User: How does this 63-residue minibinder sit on its target, a Par3/HAL N-terminal domain-containing protein from Saprolegniaceae?

Target: MAPREDNLKIMVLSRPALAVHVLEKVIVVSCGTGSQRIQWLGHVGIARYDETRLQGWLQLGQPVKITTSAGTLLNASDVICEVLHDKEHVYVEPSRRP

Starting design: QSYEEEFEELMEIIRSLAKNGDSKAKRAFSFFRTAFEIAVESGDEEAVEEVFKLMYSKIAELQ

Folding the sequences together gives this model.
């Protein structure tokens, strides 16, 4: 039987909304449970850099580096909710510059 | 239908709307597949739905 103690984990797992800095823009990304990998966050931030068409990769390419405010380099394979908390700021370096 | 089935349907729609040799479409395909695979691996429905939103926006551009 799947244990129900995960009810308490569900209550503790906030729904992180992260401030994703992509160049001069700050994009708030709602991450659901945050169980997805950091690479997803980079891709979403880059896409949403283009606020009207959501195709920011046309200008910026792919995420190549994601760091915290403290300068910590996050691994693309890290799990969002394990390495970041709600309202945290991250900085995405794109593979292309305008 | 499953998320994988919906994803492949949206990719086929994008592929059918894109012109041959459209290099921007190839970058979009790579971008969507990477984001989708990560979202599905997580089991997070909101993460998957965000990817679909990006794909619908691309489809709207191509029409």
């Amino acid at each position: 039987m799947a244990p129900r103690e995960d009810n308490l984990k569900i209550m503790v797992l906030s729904r992180p909304a992260l401030a994703v800095h992509v160049l001069e823009k700050v994009i708030v990304v709602s991450c659901g449970t945050g169980s997805q990998r950091i690479q997803w966050l980079g891709h979403v931030g880059i896409a949403r850099y283009d606020e009207t068409r959501l195709q920011g990769w046309l200008q910026l390419g792919q995420p190549v580096k994601i760091t915290t405010s403290a300068g910590t380099l996050l691994n693309a394979s890290d799990v969002i909710c394990e390495v970041l908390h709600d309202k945290e700021h991250v900085y995405v370096e794109p593979s292309r510059r305008p | 239908q499953s998320y994988e089935e919906e994803f492949e349907e949206l990719m086929e729609i994008i592929r059918s709307l894109a012109k041959n040799g459209d290099s921007k479409a190839k970058r979009a395909f790579s971008f969507f597949r990477t984001a989708f695979e990560i979202a599905v691996e997580s089991g997070d429905e909101e993460a998957v739905e965000e990817v679909f939103k990006l794909m619908y926006s691309k489809i709207a551009e191509l029409q």

Reply: All structures and outcomes here are computed, and none has been checked by experiment. The binder uses helices 2 and 3. Its A28, F31 and F32 gather around target W57, while its I38, A47 and E50 surround target W40. Between the helices, binder D44 meets a target loop at T33.

User: The first candidate is N20D, at a loop position with no lasting target contact. Is complex formation favoured or disfavoured?

Reply: Neither; predicted formation is unaffected. D20 also stays clear of the target, which probably explains this, although binder E46 loses its hydrogen bond to the target G32 backbone. The starting design remains the running best.

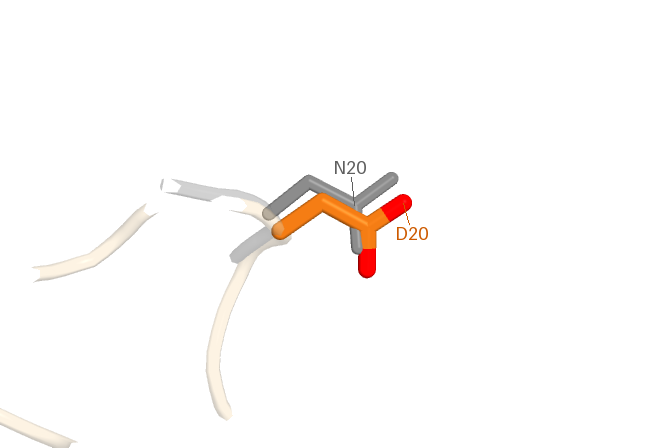
N20D has no target residue near enough to draw; close-ups show old side chains in gray, new ones in orange and target residues in blue. Each close-up shows one of several predicted models, with close polar atoms joined by dashes; the discussion ignores those that don't recur across predictions.

User: I38, on helix 2, rests against target R37, Q39 and W40. Does I38L leave affinity intact?

Reply: No, predicted affinity actually increases greatly, making this the running best. L38 keeps target Q39 and W40, while binder E41 now packs against target R37. Leucine branches farther from the backbone, which may suit both the helix and this surface better.

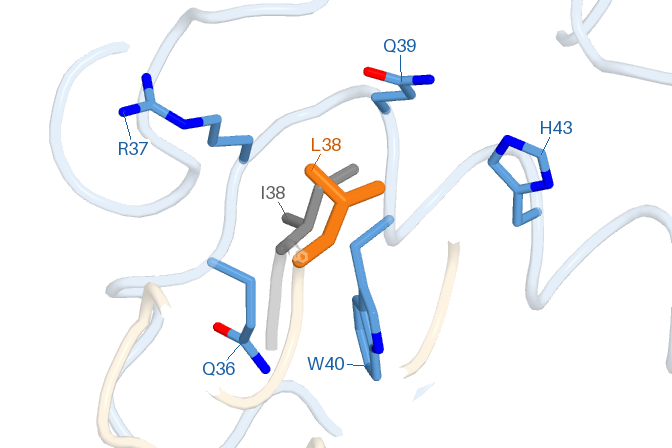
I38L beside target R37, Q39 and W40.

User: F31 touches target H43, A47 and W57, V51 grazes target W40, and K58 hydrogen-bonds to target Q55. Would dropping F31M+V51Y+K58R from the panel mean missing a better binder?

Reply: No, drop it; predicted binding declines sharply, and no reliable complex emerges. Losing the F31 ring or crowding target W40 with tyrosine could be responsible, but the effects cannot be separated.

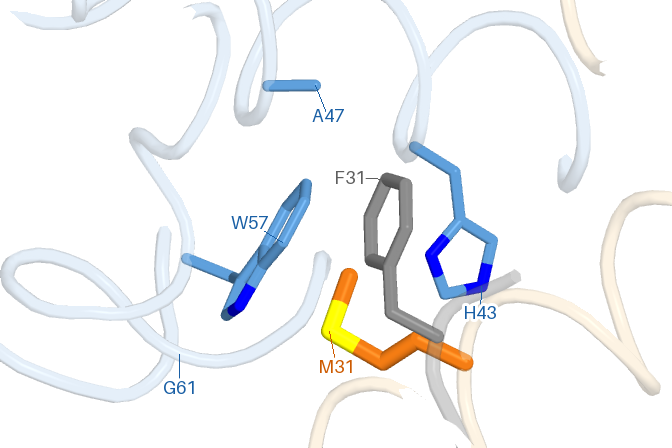
F31M with target H43, A47 and W57.

User: F31M+E41D+L54I changes that ring too, plus E41, salt-bridged to target R37, and binder L54, which touches target A47 and L54. Is formation favoured or disfavoured?

Reply: Strongly disfavoured in the prediction, with no trustworthy placement. Each mutation looks conservative, but a shorter acid and reshaped hydrophobic side chains may together spoil the fit.

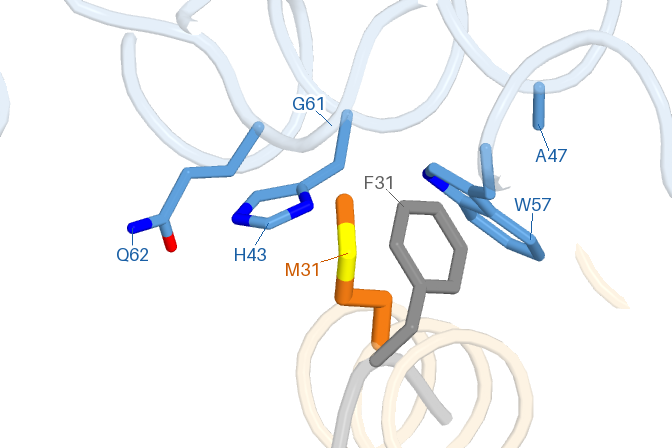
F31M among target H43, A47, W57 and Q62.

User: N20D comes up again, now alongside L38, with N20 still away from the target. Is affinity left intact?

Reply: Yes, predicted affinity is about the same. D20 again finds no steady partner, and the mutation is not carried forward.

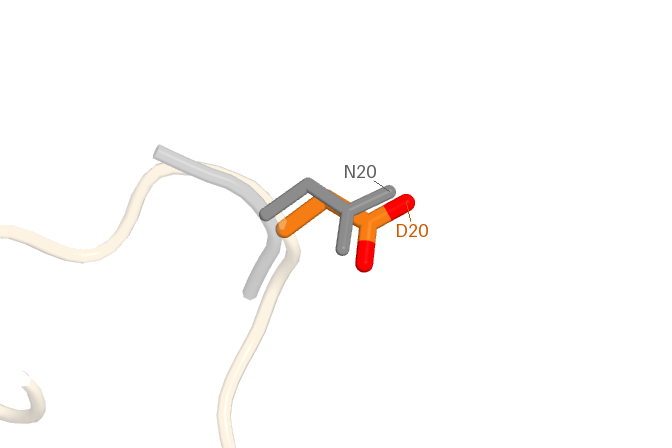
N20D, with no target residue within drawing range.

User: A28 lies against target W57, while E61 salt-bridges to target R53 and hydrogen-bonds to target Q55. I'm tempted to drop A28T+E61S. Would I miss a better binder?

Reply: Yes, keep it; it is predicted to bind better and becomes the running best. T28 adds a hydrogen bond to target W57 while preserving the packing. S61 keeps the bond to target Q55 without the salt bridge, and binder S57 stops touching target L54. The threonine bond is a plausible contributor, though neither mutation is tested alone.

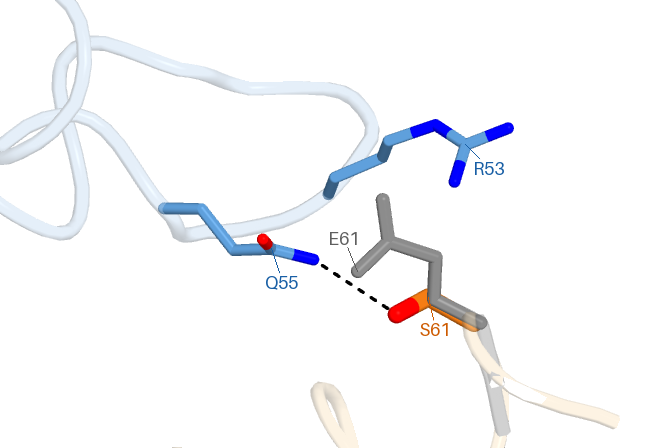
E61S with target R53 and Q55.

User: A39 only brushes target W40, whereas E50 lies on target W40 and V44 and pairs with target R48. Does A39G+E50K favour or disfavour the complex?

Reply: It heavily disfavours the modelled complex, leaving no dependable pose. Lysine may repel target R48, and glycine may weaken helix 2.

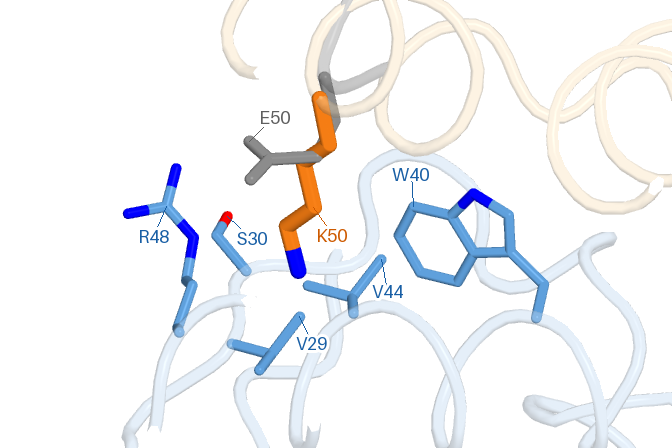
E50K laid onto the earlier design's pose, near target W40, V44 and R48.

User: V51 skims target W40, and K53 sits near the similarly charged target R48. Does affinity stay intact with V51L+K53E?

Reply: No, computed affinity drops steeply, even though E53 forms a salt bridge with target R48. L51 has no steady target contact. These contacts do not explain so large a loss; perhaps leucine disturbs the binder's own packing.

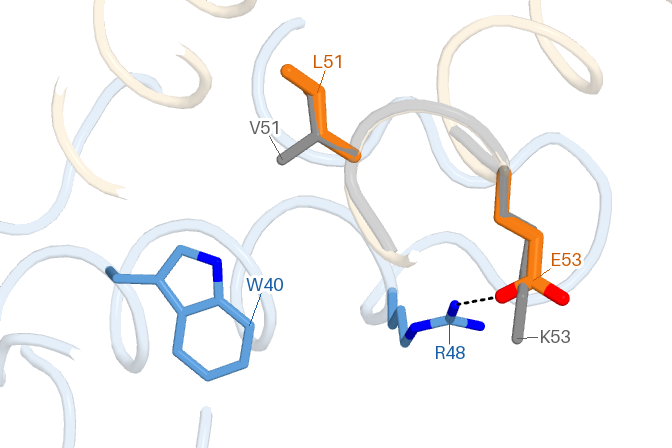
K53E and V51L with target W40 and R48.

User: K26 has no regular target partner, and T28 packs and hydrogen-bonds with target W57. Would skipping K26E+T28A cost me a better binder?

Reply: No, skip it; predicted binding declines. A28 still touches target W57 but cannot make the hydrogen bond, while binder S57 regains target L54. That supports a role for the threonine hydroxyl, although the charge reversal may also matter.

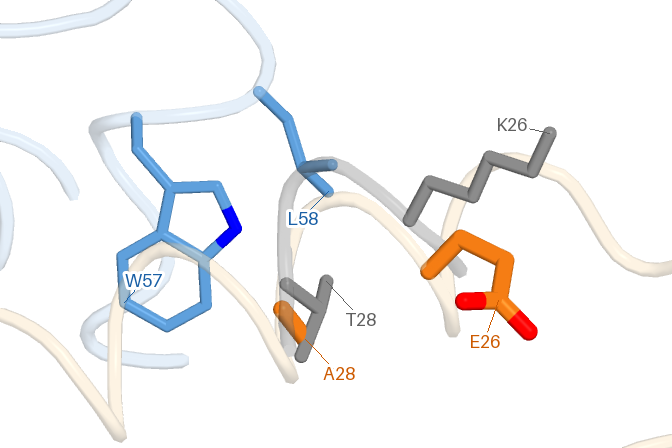
T28A and K26E with target W57 and L58.

User: K24 leans on target L58, and S42 touches target Q36 and makes a backbone hydrogen bond to target S35. Is formation favoured or disfavoured by K24F+S42Y?

Reply: Disfavoured by a wide predicted margin, and the binder cannot be placed with confidence. Tyrosine may be too bulky beside the target loop, though K24F could share the blame.

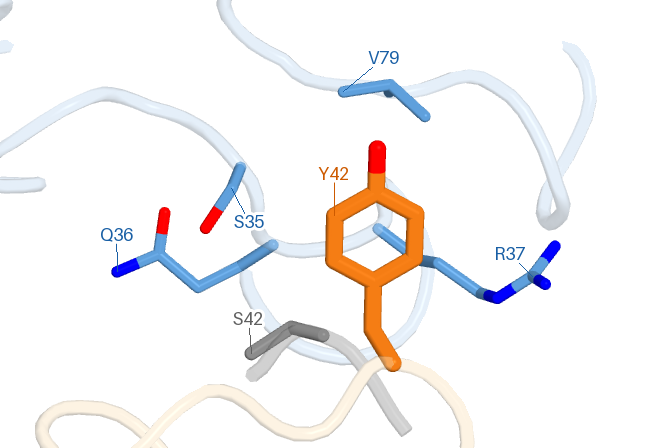
S42Y beside target S35, Q36 and R37.

User: E41F replaces the glutamate paired with target R37. Does it leave affinity intact?

Reply: No, expected affinity falls a long way. F41 lies against target R37 without the salt bridge, and binder D44 loses its bond to the target T33 backbone. Packing apparently cannot replace charge pairing here.

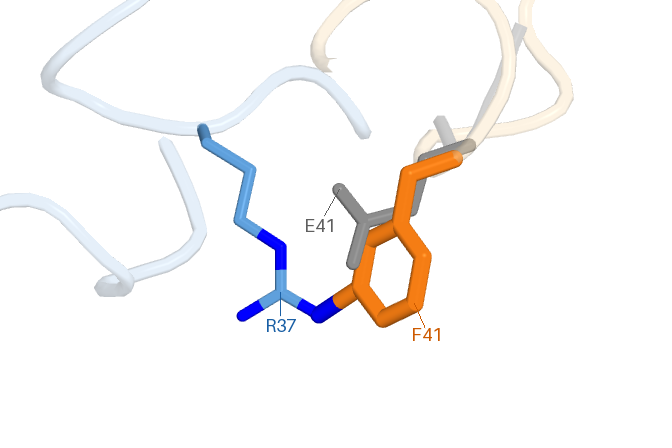
E41F with target R37.

User: Binder A47, on helix 3, nestles against target Q36 and W40. If I drop A47Y, am I missing a better binder?

Reply: No, drop it; modelled binding is far weaker, with no convincing pose. A space that suits a methyl group probably cannot hold a tyrosine ring.

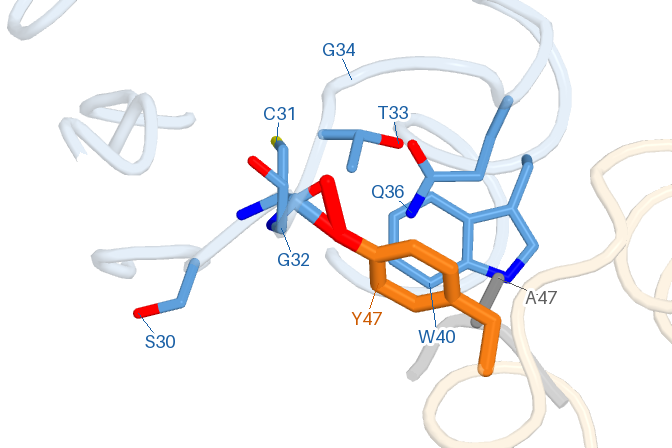
Binder A47Y with target S30 to G34, Q36 and W40.

User: F31R+S42R+S61T alters the ring against target H43, A47 and W57 and the serines at target S35 and Q55. Is the complex favoured or disfavoured?

Reply: Strongly disfavoured, the prediction says, with no clear docking arrangement. The arginines may bury charge in an aromatic patch and crowd the target loop, but no single mutation is isolated.

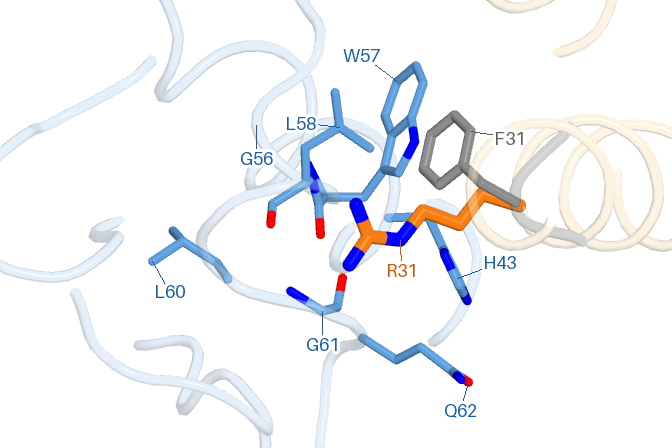
F31R laid onto the earlier design's pose, near target H43, W57 and L58.

User: T28M replaces the threonine bonded to target W57. Is affinity preserved?

Reply: No, predicted affinity drops sharply. M28 touches target W57 without hydrogen bonding, and binder S57 regains target L54. Alanine lacks that bond too, so methionine's bulk may explain the larger setback here.

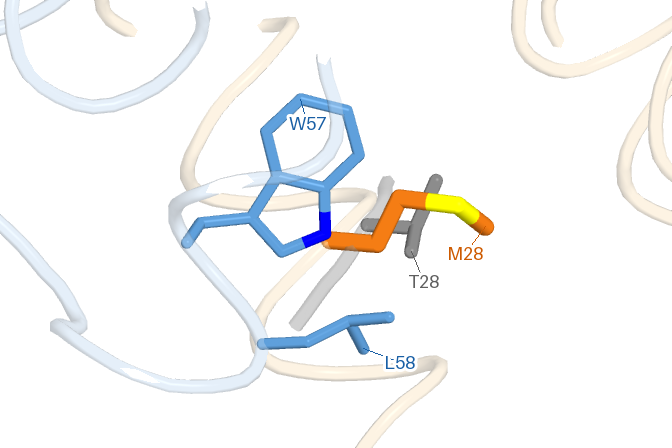
T28M with target W57 and L58.

User: F32, on helix 2, also rests on target W57. I'm tempted to leave out F32Y. Would I miss anything?

Reply: Yes, keep it; it binds better in the prediction and becomes the running best. Y32 stays on target W57, binder S57 regains target L54, and binder E50 loses its salt bridge to target R48. The new hydroxyl shows no bond to the target, so the contacts leave the gain largely unexplained.

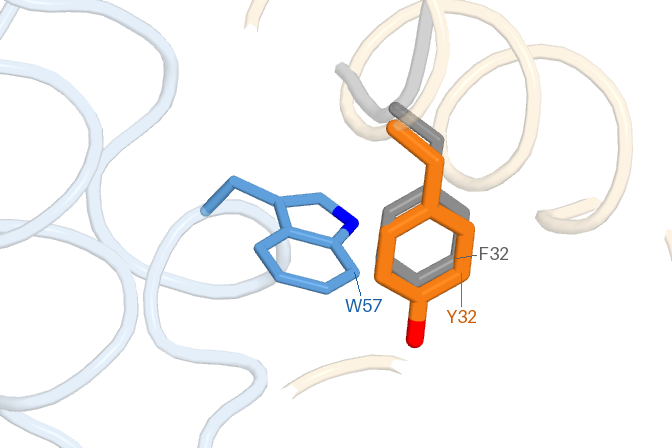
F32Y with target W57.

User: Q1 and N20 lack steady target contacts, while D44 touches target Q36 and hydrogen-bonds to the side chain and backbone of target T33. Is formation favoured or disfavoured by Q1M+N20D+D44N?

Reply: Favoured, as computed, so all three join the running best. N44 hydrogen-bonds to target T33, Q36 and the C31 backbone, while binder E41 loses packing on target R37 but keeps its salt bridge. An amide both donates and accepts hydrogen bonds, which may suit this loop. With N20D neutral earlier, D44N is the likeliest contributor, though it is not isolated.

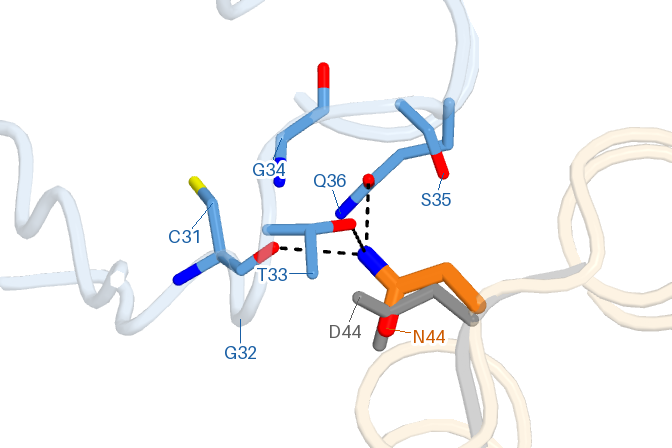
D44N beside the target loop from C31 to Q36.

User: S57, on helix 3, touches target L54. Does S57R leave affinity intact?

Reply: No, predicted affinity drops greatly. R57 still meets target L54, but binder F31 picks up target I46 and Q62, and binder E50 leaves target V44. The long, positive side chain may shift the binder, perhaps through repulsion from target R53.

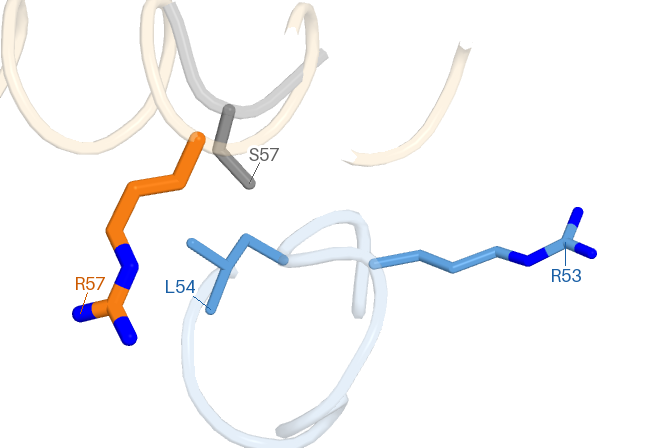
S57R with target R53 and L54.

User: Which design is best overall?

Reply: The one carrying Q1M+N20D+A28T+F32Y+I38L+D44N+E61S. It is predicted to bind far better than the start, with a confidently modelled interface in which binder E50 again pairs with target R48.

Final design: MSYEEEFEELMEIIRSLAKDGDSKAKRTFSFYRTAFELAVESGNEEAVEEVFKLMYSKIASLQ

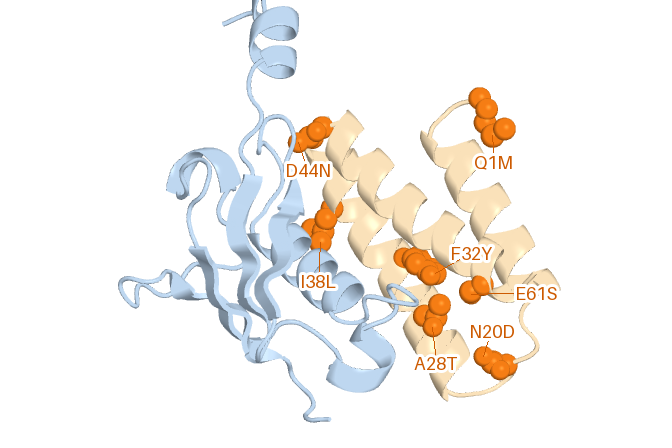
The final complex, with the target in pale blue, the binder in pale orange and side chains that differ from the start as orange spheres.

User: What does this target want from a binder?

Reply: The predictions favour a close fit around its W57 and W40. At target W57, that means a small hydrogen-bonding threonine at binder position 28, phenylalanine at 31 and tyrosine at 32. At target W40, it means leucine at binder position 38 and a small alanine at 47. Along the target loop, they favour compact polar residues such as binder S42 and N44, and opposite target R37 and R48, the binder glutamates E41 and E50.

They disfavour methionine at binder position 28, an aromatic replacement at 41 or 47, and arginine at 57. Replacing binder F31 or V51, enlarging S42 or reversing the charge of E50 also looks risky, though that evidence, like the support for N44, comes only from combined mutations.